Q: What is the target, and where does the nanobody sit?

A: It is a bacterial protein with a surface-adhesin protein E-like domain. The site spans several strands, adjoining loops and part of a helix. Every structure and binding effect here comes from computation, not experiment.

Q: The target sequence is: MKTILFSILLLFSINGVAHNWKKVAKNKDGSSFYIDGDNMKKHNRLVYFWELSDFLEPLSGGVNSAISKYKVDCTEEKQTHLNLTFYSQSMSKGRILYEFSPNKIEYPKPKEIGYIVMKFACDNAR

The starting nanobody, numbered sequentially rather than by an antibody scheme, is: QVQLVESGGGLVQAEGSLRLSCLVSGDTSHVYETGWYRQAPGKQREFVARILVFGTAYYADSVRGRFTISKDNSKKTLYLQMGSLQPEDTAVYYCRLGQRGVYWGQGTQVTVSS

Predicted starting complex, target first:
Amino acid sequence: MKTILFSILLLFSINGVAHNWKKVAKNKDGSSFYIDGDNMKKHNRLVYFWELSDFLEPLSGGVNSAISKYKVDCTEEKQTHLNLTFYSQSMSKGRILYEFSPNKIEYPKPKEIGYIVMKFACDNAR
Amino acid sequence: QVQLVESGGGLVQAEGSLRLSCLVSGDTSHVYETGWYRQAPGKQREFVARILVFGTAYYADSVRGRFTISKDNSKKTLYLQMGSLQPEDTAVYYCRLGQRGVYWGQGTQVTVSS
Repeated sequence: MKTILFSILLLFSINGVAHNWKKVAKNKDGSSFYIDGDNMKKHNRLVYFWELSDFLEPLSGGVNSAISKYKVDCTEEKQTHLNLTFYSQSMSKGRILYEFSPNKIEYPKPKEIGYIVMKFACDNAR
Repeated sequence: QVQLVESGGGLVQAEGSLRLSCLVSGDTSHVYETGWYRQAPGKQREFVARILVFGTAYYADSVRGRFTISKDNSKKTLYLQMGSLQPEDTAVYYCRLGQRGVYWGQGTQVTVSS
């Protein structure tokens, strides 16, 4: 009986975070952009979040969606693109086609898709 | 927003050359791919050439060896150098950018006379 309880607890620890994609923007080509509503983490003035890009027209090589991880200083409106993963199907389904760490610092401007997503994260992170 | 403006099309005789340009304006962050496509009358738009985020260029079989794609990041311009042109290369040529979504230019007409 004690071994069964330990195994159940371990299964809870192994299962990763389920993404809860909330749509926050759509661009002119019909692609949609989501933020993971369950994983916006605020640490002092920095917010960490994930963005899902769901492409209506796939990128070359069969890329139908992408997940980006960002950290943002909401006071300076300065964000760093920490990770980018390309997926073979819509909504991060299928196989990972490519993954890399751009580590690029950006200053999204109002009315850009990136600003809309960043502002949502900054306004809603706890 | 991103805008793409093609130029450099025109009428050229067979075996001639043209260089197309595509000026990219607006937000150029997160560019994952840039490329050229073409559409001949009554046909579907088809791939011509692309450069992926890692810098490798890819070509359709029908243009390999005759066309060269390149880009100048400082001028935000994508180029297509077209050589040994044939009448079957006649089409509207479109610039395409893959970023947060896909963007198309309005196209530039290339007409190759025999």

What does the swap H30N do in CDR1?

A: It scores above the start and becomes the running best. Asn30 keeps histidine's hydrogen bonds to the target's Tyr70, His81 and Glu106 without its packing, so the ring seems dispensable. The binder's Ser29 now touches Glu106.

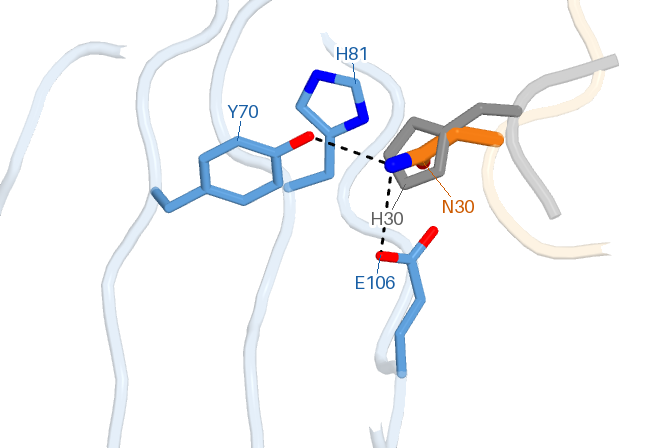
H30N, with the old side chain gray, the new one orange, and target Tyr70, His81 and Glu106 blue. Each close-up shows one of several predicted models, with close polar atoms joined by dashes; the text counts only contacts that most of the models share.

Q: And Y32L, also in CDR1?

A: This candidate is predicted to bind more weakly. Tyr32 lies against the target's Phe55, Leu59, Leu84 and Phe86. Leucine may fill that hydrophobic patch less well, but its pose is too uncertain to tell.

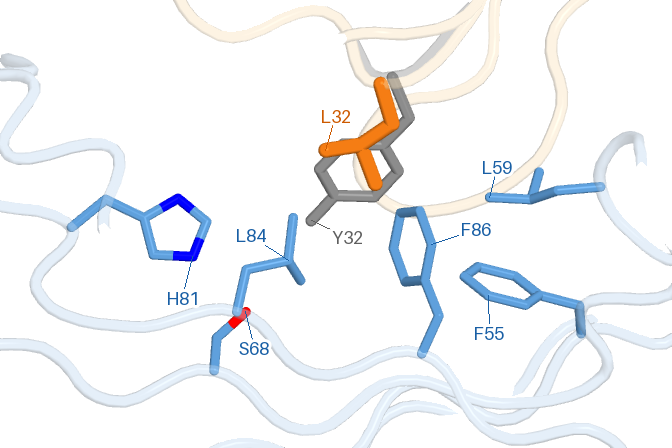
Y32L near target Phe55, Leu59, Leu84 and Phe86.

Q: What about Y58F in CDR2 with G101N in CDR3?

A: The pair scores above the running best and is kept. The pose shifts, and two largely idle positions engage. Phe58 rests on the target's Ser60 and Gly61, while Asn101 meets its Glu112 and hydrogen-bonds to its Ile113 backbone. The binder's Arg96 gains a salt bridge to target Asp29. Neither swap can be credited alone.

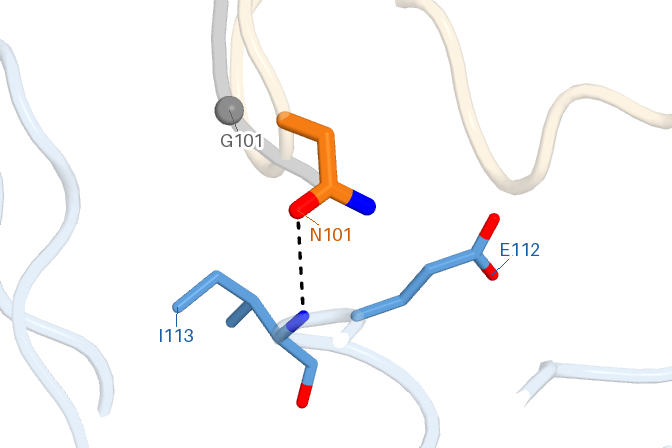
G101N by target Glu112 and Ile113, with the old binder laid onto the new pose.

Q: How do D27F, N30H, E33L and R100V fare?

A: They score far below the running best, and no reliable pose emerges. Valine cannot reproduce Arg100's salt bridge to target Glu51 or hydrogen bond to target Tyr70, nor can leucine supply Glu33's side-chain bonding to target Ser60. Either loss could contribute.

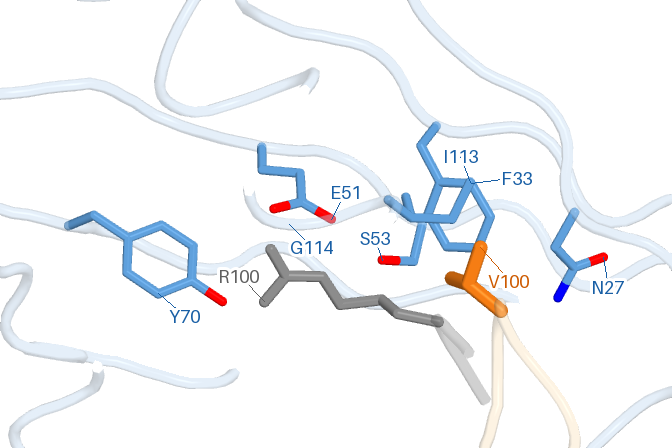
R100V laid onto the earlier pose, near target Phe33, Glu51 and Tyr70.

Q: What does G55V do in CDR2?

A: Predicted binding tightens, and the swap stays. Glycine has no lasting contact, whereas valine reaches the target's Tyr98 and Phe100, probably helping by covering aromatic surface. The binder's Phe54 trades target Phe86 and Tyr98 for Leu84 and Pro102.

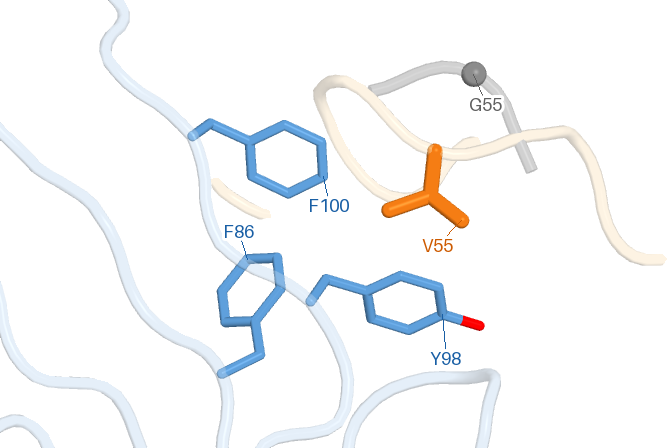
G55V beside target Phe86, Tyr98 and Phe100.

Q: And E33S in CDR1?

A: It scores below the running best. Glu33 touches the target's Leu59 and hydrogen-bonds to both the backbone and side chain of its Ser60. Serine appears too short to maintain these contacts.

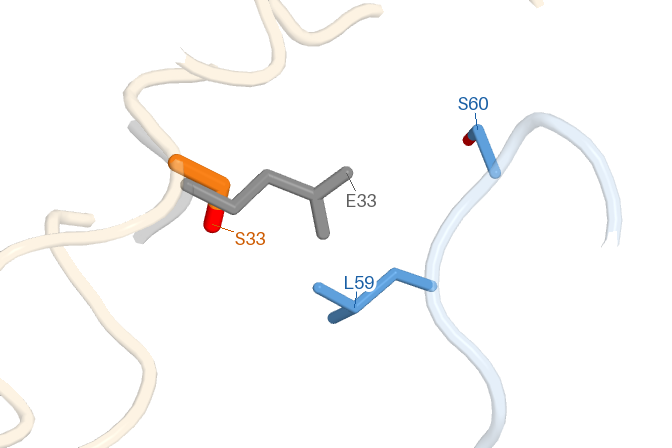
E33S near target Leu59 and Ser60.

Q: What about T28R, R50H, Q99L and V102H?

A: Much weaker binding is predicted. In CDR3, Leu99 still touches target Phe55 but loses glutamine's contact with Leu59 and backbone bond to Asn27. Arg28 only grazes the target, His50 keeps the bond to its Ser60, and His102 adds one to its Asp29. The binder's Tyr32 loses target Phe55 and Ser68. No single cause stands out.

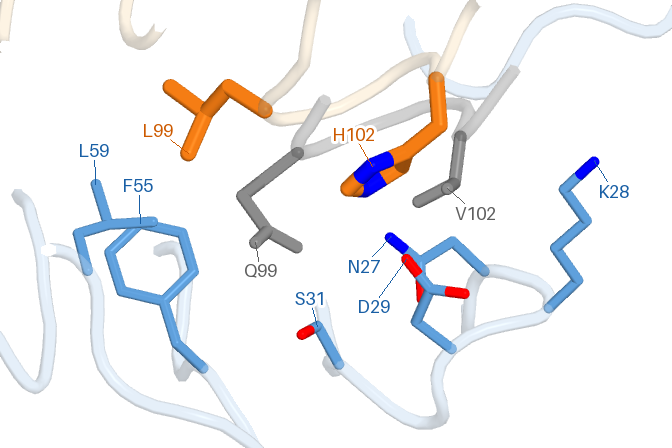
Q99L and V102H near target Asn27, Asp29, Phe55 and Leu59.

Q: And V55I, F58S, N101W and Y103N?

A: This candidate scores far below the running best. Ile55 keeps valine's partners, but Ser58 leaves the target's Ser60 and Gly61, and Asn103 has no stable contact. In a shifted pose, Trp101 meets target Glu57 instead of Glu112 and Ile113. The bulky indole may not fit where asparagine does, though the swaps are not separated.

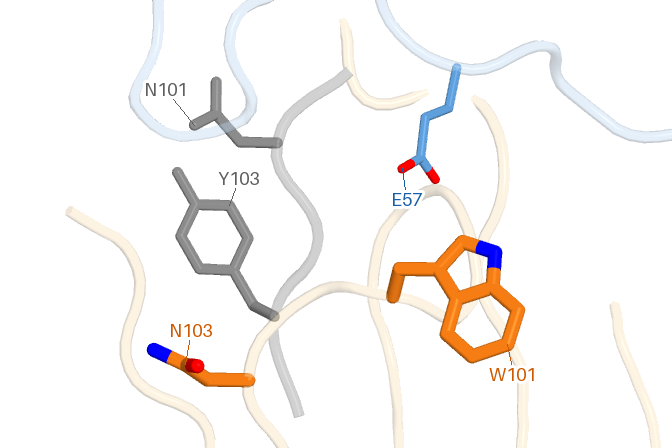
N101W and Y103N with target Glu57, the old binder laid onto the new pose.

Q: What does F54L do in CDR2?

A: It scores about level, so Phe54 stays. Leucine still touches the target's Phe100 and Pro102 but loses Leu84, while the binder's Val55 gains target Phe86. An aromatic ring seems unnecessary here.

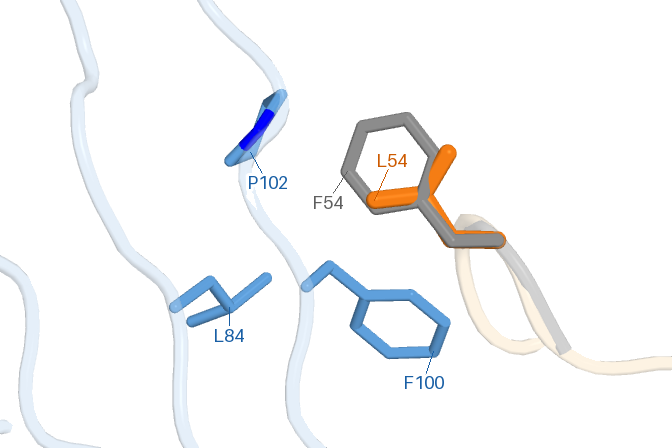
F54L beside target Leu84, Phe100 and Pro102.

Q: How about R96F and V102I in CDR3?

A: Together they are predicted to bind more tightly, and both carry forward. Phe96 gives up the salt bridge to target Asp29 without replacing it, and Ile102 touches Asp29 as valine does. The binder's Tyr32 regains target Leu59, but the contacts do not clearly explain the gain.

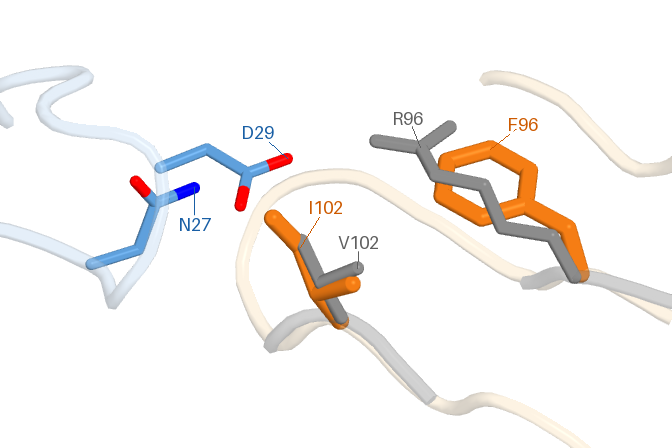
R96F and V102I near target Asn27 and Asp29.

Q: And D27E, S29R, F58L and Y103F?

A: They score far below the running best, with no trustworthy pose. Phe103 lacks the hydroxyl for Tyr103's bond to target Glu112, Arg29 adds bulk by target Glu106, and Leu58 removes the ring from target Ser60 and Gly61. Which matters is unresolved.

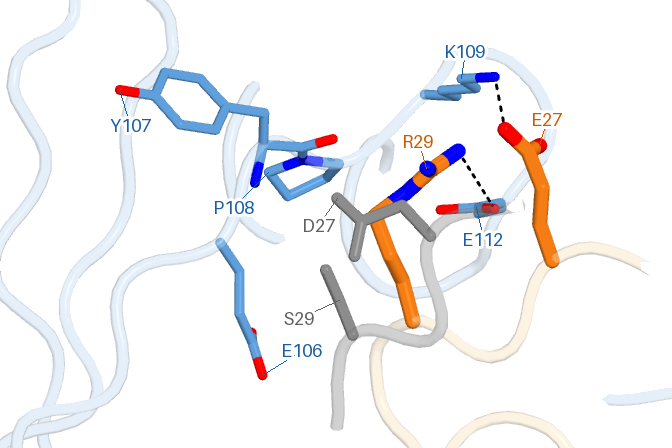
S29R and D27E near target Glu106, Tyr107 and Glu112.

Q: What does L52P do in CDR2?

A: Predicted binding is far weaker, and the pose is uncertain. Leu52 nestles against the target's Leu59 and Phe86. Proline restricts the backbone and lacks an amide hydrogen, so it may distort CDR2.

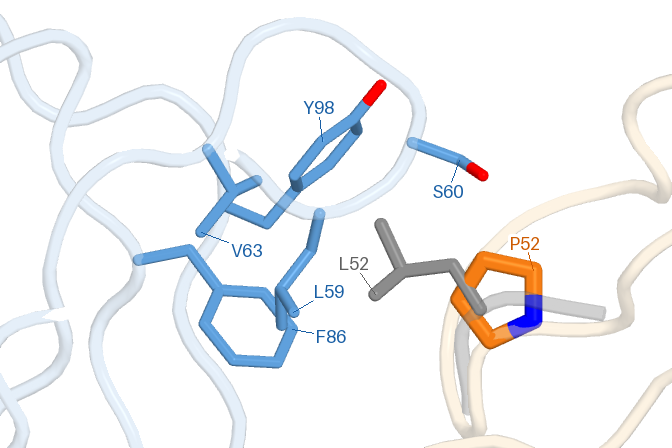
L52P laid onto the earlier pose, near target Leu59 and Phe86.

Q: What about Y32L with F54E?

A: The pair scores below the running best. Leu32 retains the target's Phe55, Leu59 and Leu84, but loses Phe86 and tyrosine's hydrogen bonds to Ser53 and Ser68. Glu54 keeps target Phe100 but loses Leu84 and Pro102. A charge probably suits this nonpolar surface poorly, though Y32L is also unfavorable alone.

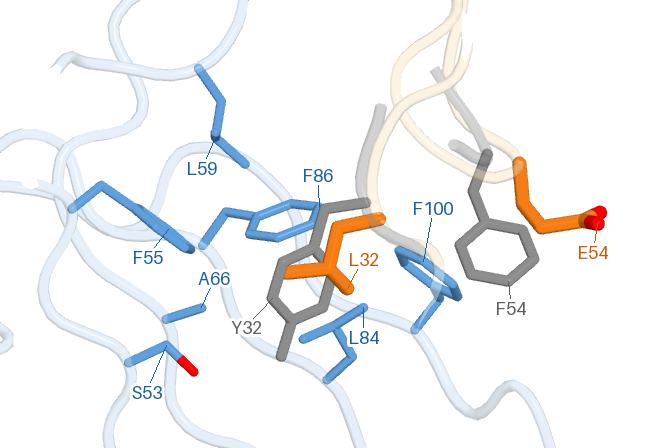
Y32L and F54E among target Ser53, Phe55, Leu84, Phe86 and Phe100.

Q: And N30L, E33S, L52V and F96R?

A: This candidate is predicted to bind more tightly and becomes the running best. Leu30 trades a hydrogen bond to target Tyr70 for packing on His81, Pro102 and Lys104, plus a backbone bond to Glu106. Val52 keeps target Leu59 and Phe86 and adds Ser60, and Arg96 restores the bridge to target Asp29. Ser33 again loses the Ser60 bonds, so the other swaps may be compensating.

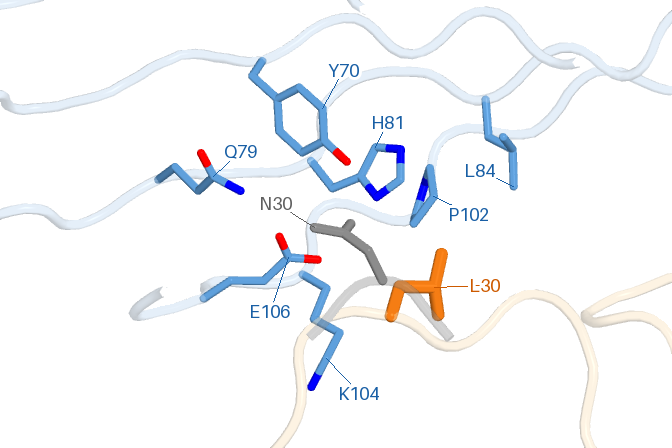
N30L among target Tyr70, His81, Pro102, Lys104 and Glu106.

Q: What does R100Y do in CDR3?

A: It scores below the running best. Tyrosine preserves the backbone bond to target Asn27 and packing on Phe33, Ile113 and Gly114. However, the salt bridge to Glu51 becomes a hydrogen bond, and the bond to Tyr70 disappears. Positive charge probably matters here.

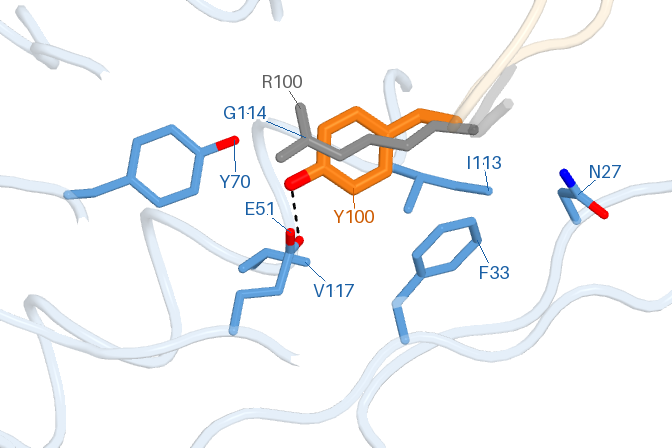
R100Y beside target Phe33, Glu51, Tyr70 and Ile113.

Q: And R100Y with N101W?

A: Far weaker binding is predicted, without a dependable pose. The larger drop than with R100Y alone implicates Trp101, which may crowd the spot where asparagine bonds to the target's Ile113 backbone.

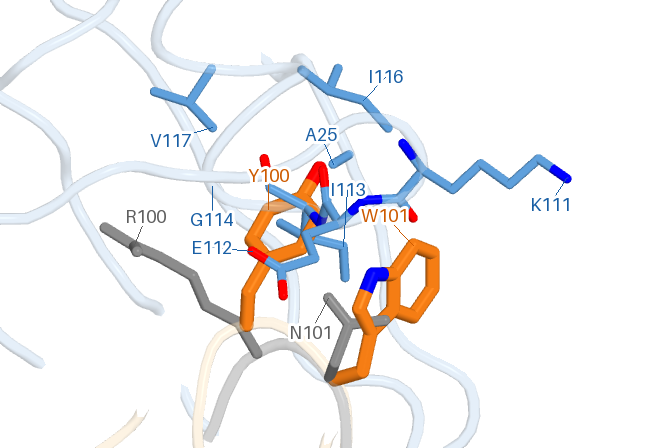
R100Y and N101W laid onto the earlier pose, near target Glu112, Ile113 and Gly114.

Q: What about S29Q, V52M, V53L and F58H?

A: They score far below the running best. Gln29 adds target Pro108 and Glu112, Met52 reaches target Val63, and Leu53 moves from target Phe86 to Phe100. His58 only brushes target Ser60, the binder's Arg50 loses its bond there, and its Tyr32 loses target Ser68 and His81. These losses may outweigh the additions.

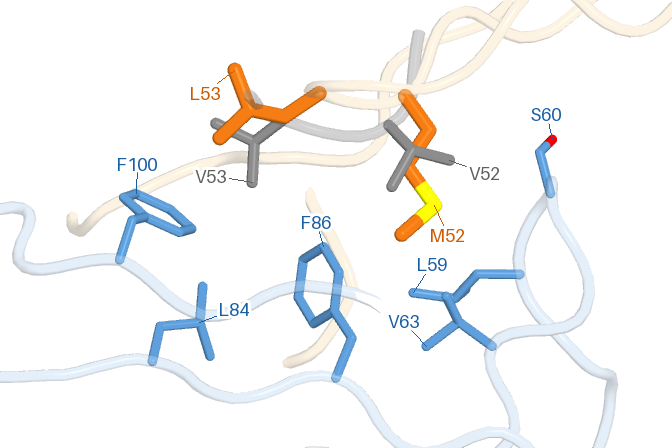
V52M and V53L near target Leu59, Val63, Phe86 and Phe100.

Q: Which design is best overall?

A: The one carrying H30L, E33S, L52V, G55V, Y58F, G101N and V102I. It scores far above the start, with a confidently modelled interface.

Its sequence is: QVQLVESGGGLVQAEGSLRLSCLVSGDTSLVYSTGWYRQAPGKQREFVARIVVFVTAFYADSVRGRFTISKDNSKKTLYLQMGSLQPEDTAVYYCRLGQRNIYWGQGTQVTVSS

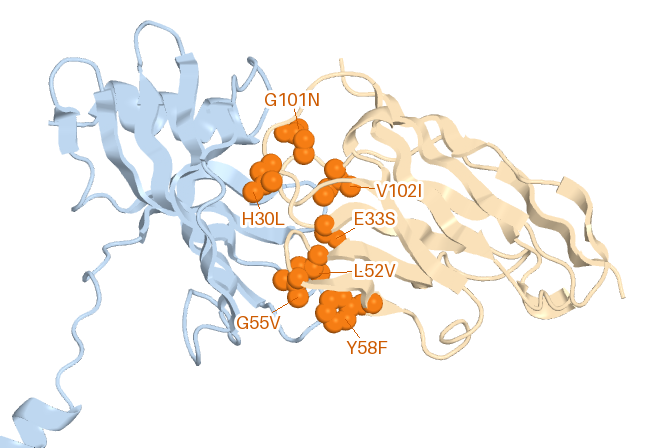
The final complex, with the target pale blue, the binder pale orange and changed side chains as orange spheres.

Q: What does this target want from a binder?

A: The predictions favor nonpolar cover for the target's Phe55, Leu59, Leu84, Phe86, Tyr98 and Phe100. The binder supplies it through Tyr32, whose hydroxyl also bonds to target Ser68, valines at 52, 53 and 55, and phenylalanine or leucine at 54. Its Leu30 and Phe58 extend the packing, though both arrive alongside other swaps.

In CDR3, they favor Arg100 opposite target Glu51 and a compact polar Asn101 by the target's Ile113 backbone. The binder's Arg96 bridge to target Asp29 and Glu33 bonds to target Ser60 appear dispensable in some combinations.

They disfavor leucine at 32, proline at 52, tyrosine at 100 and probably tryptophan at 101. Every candidate replacing Phe58 also scores far lower, though none isolates that swap.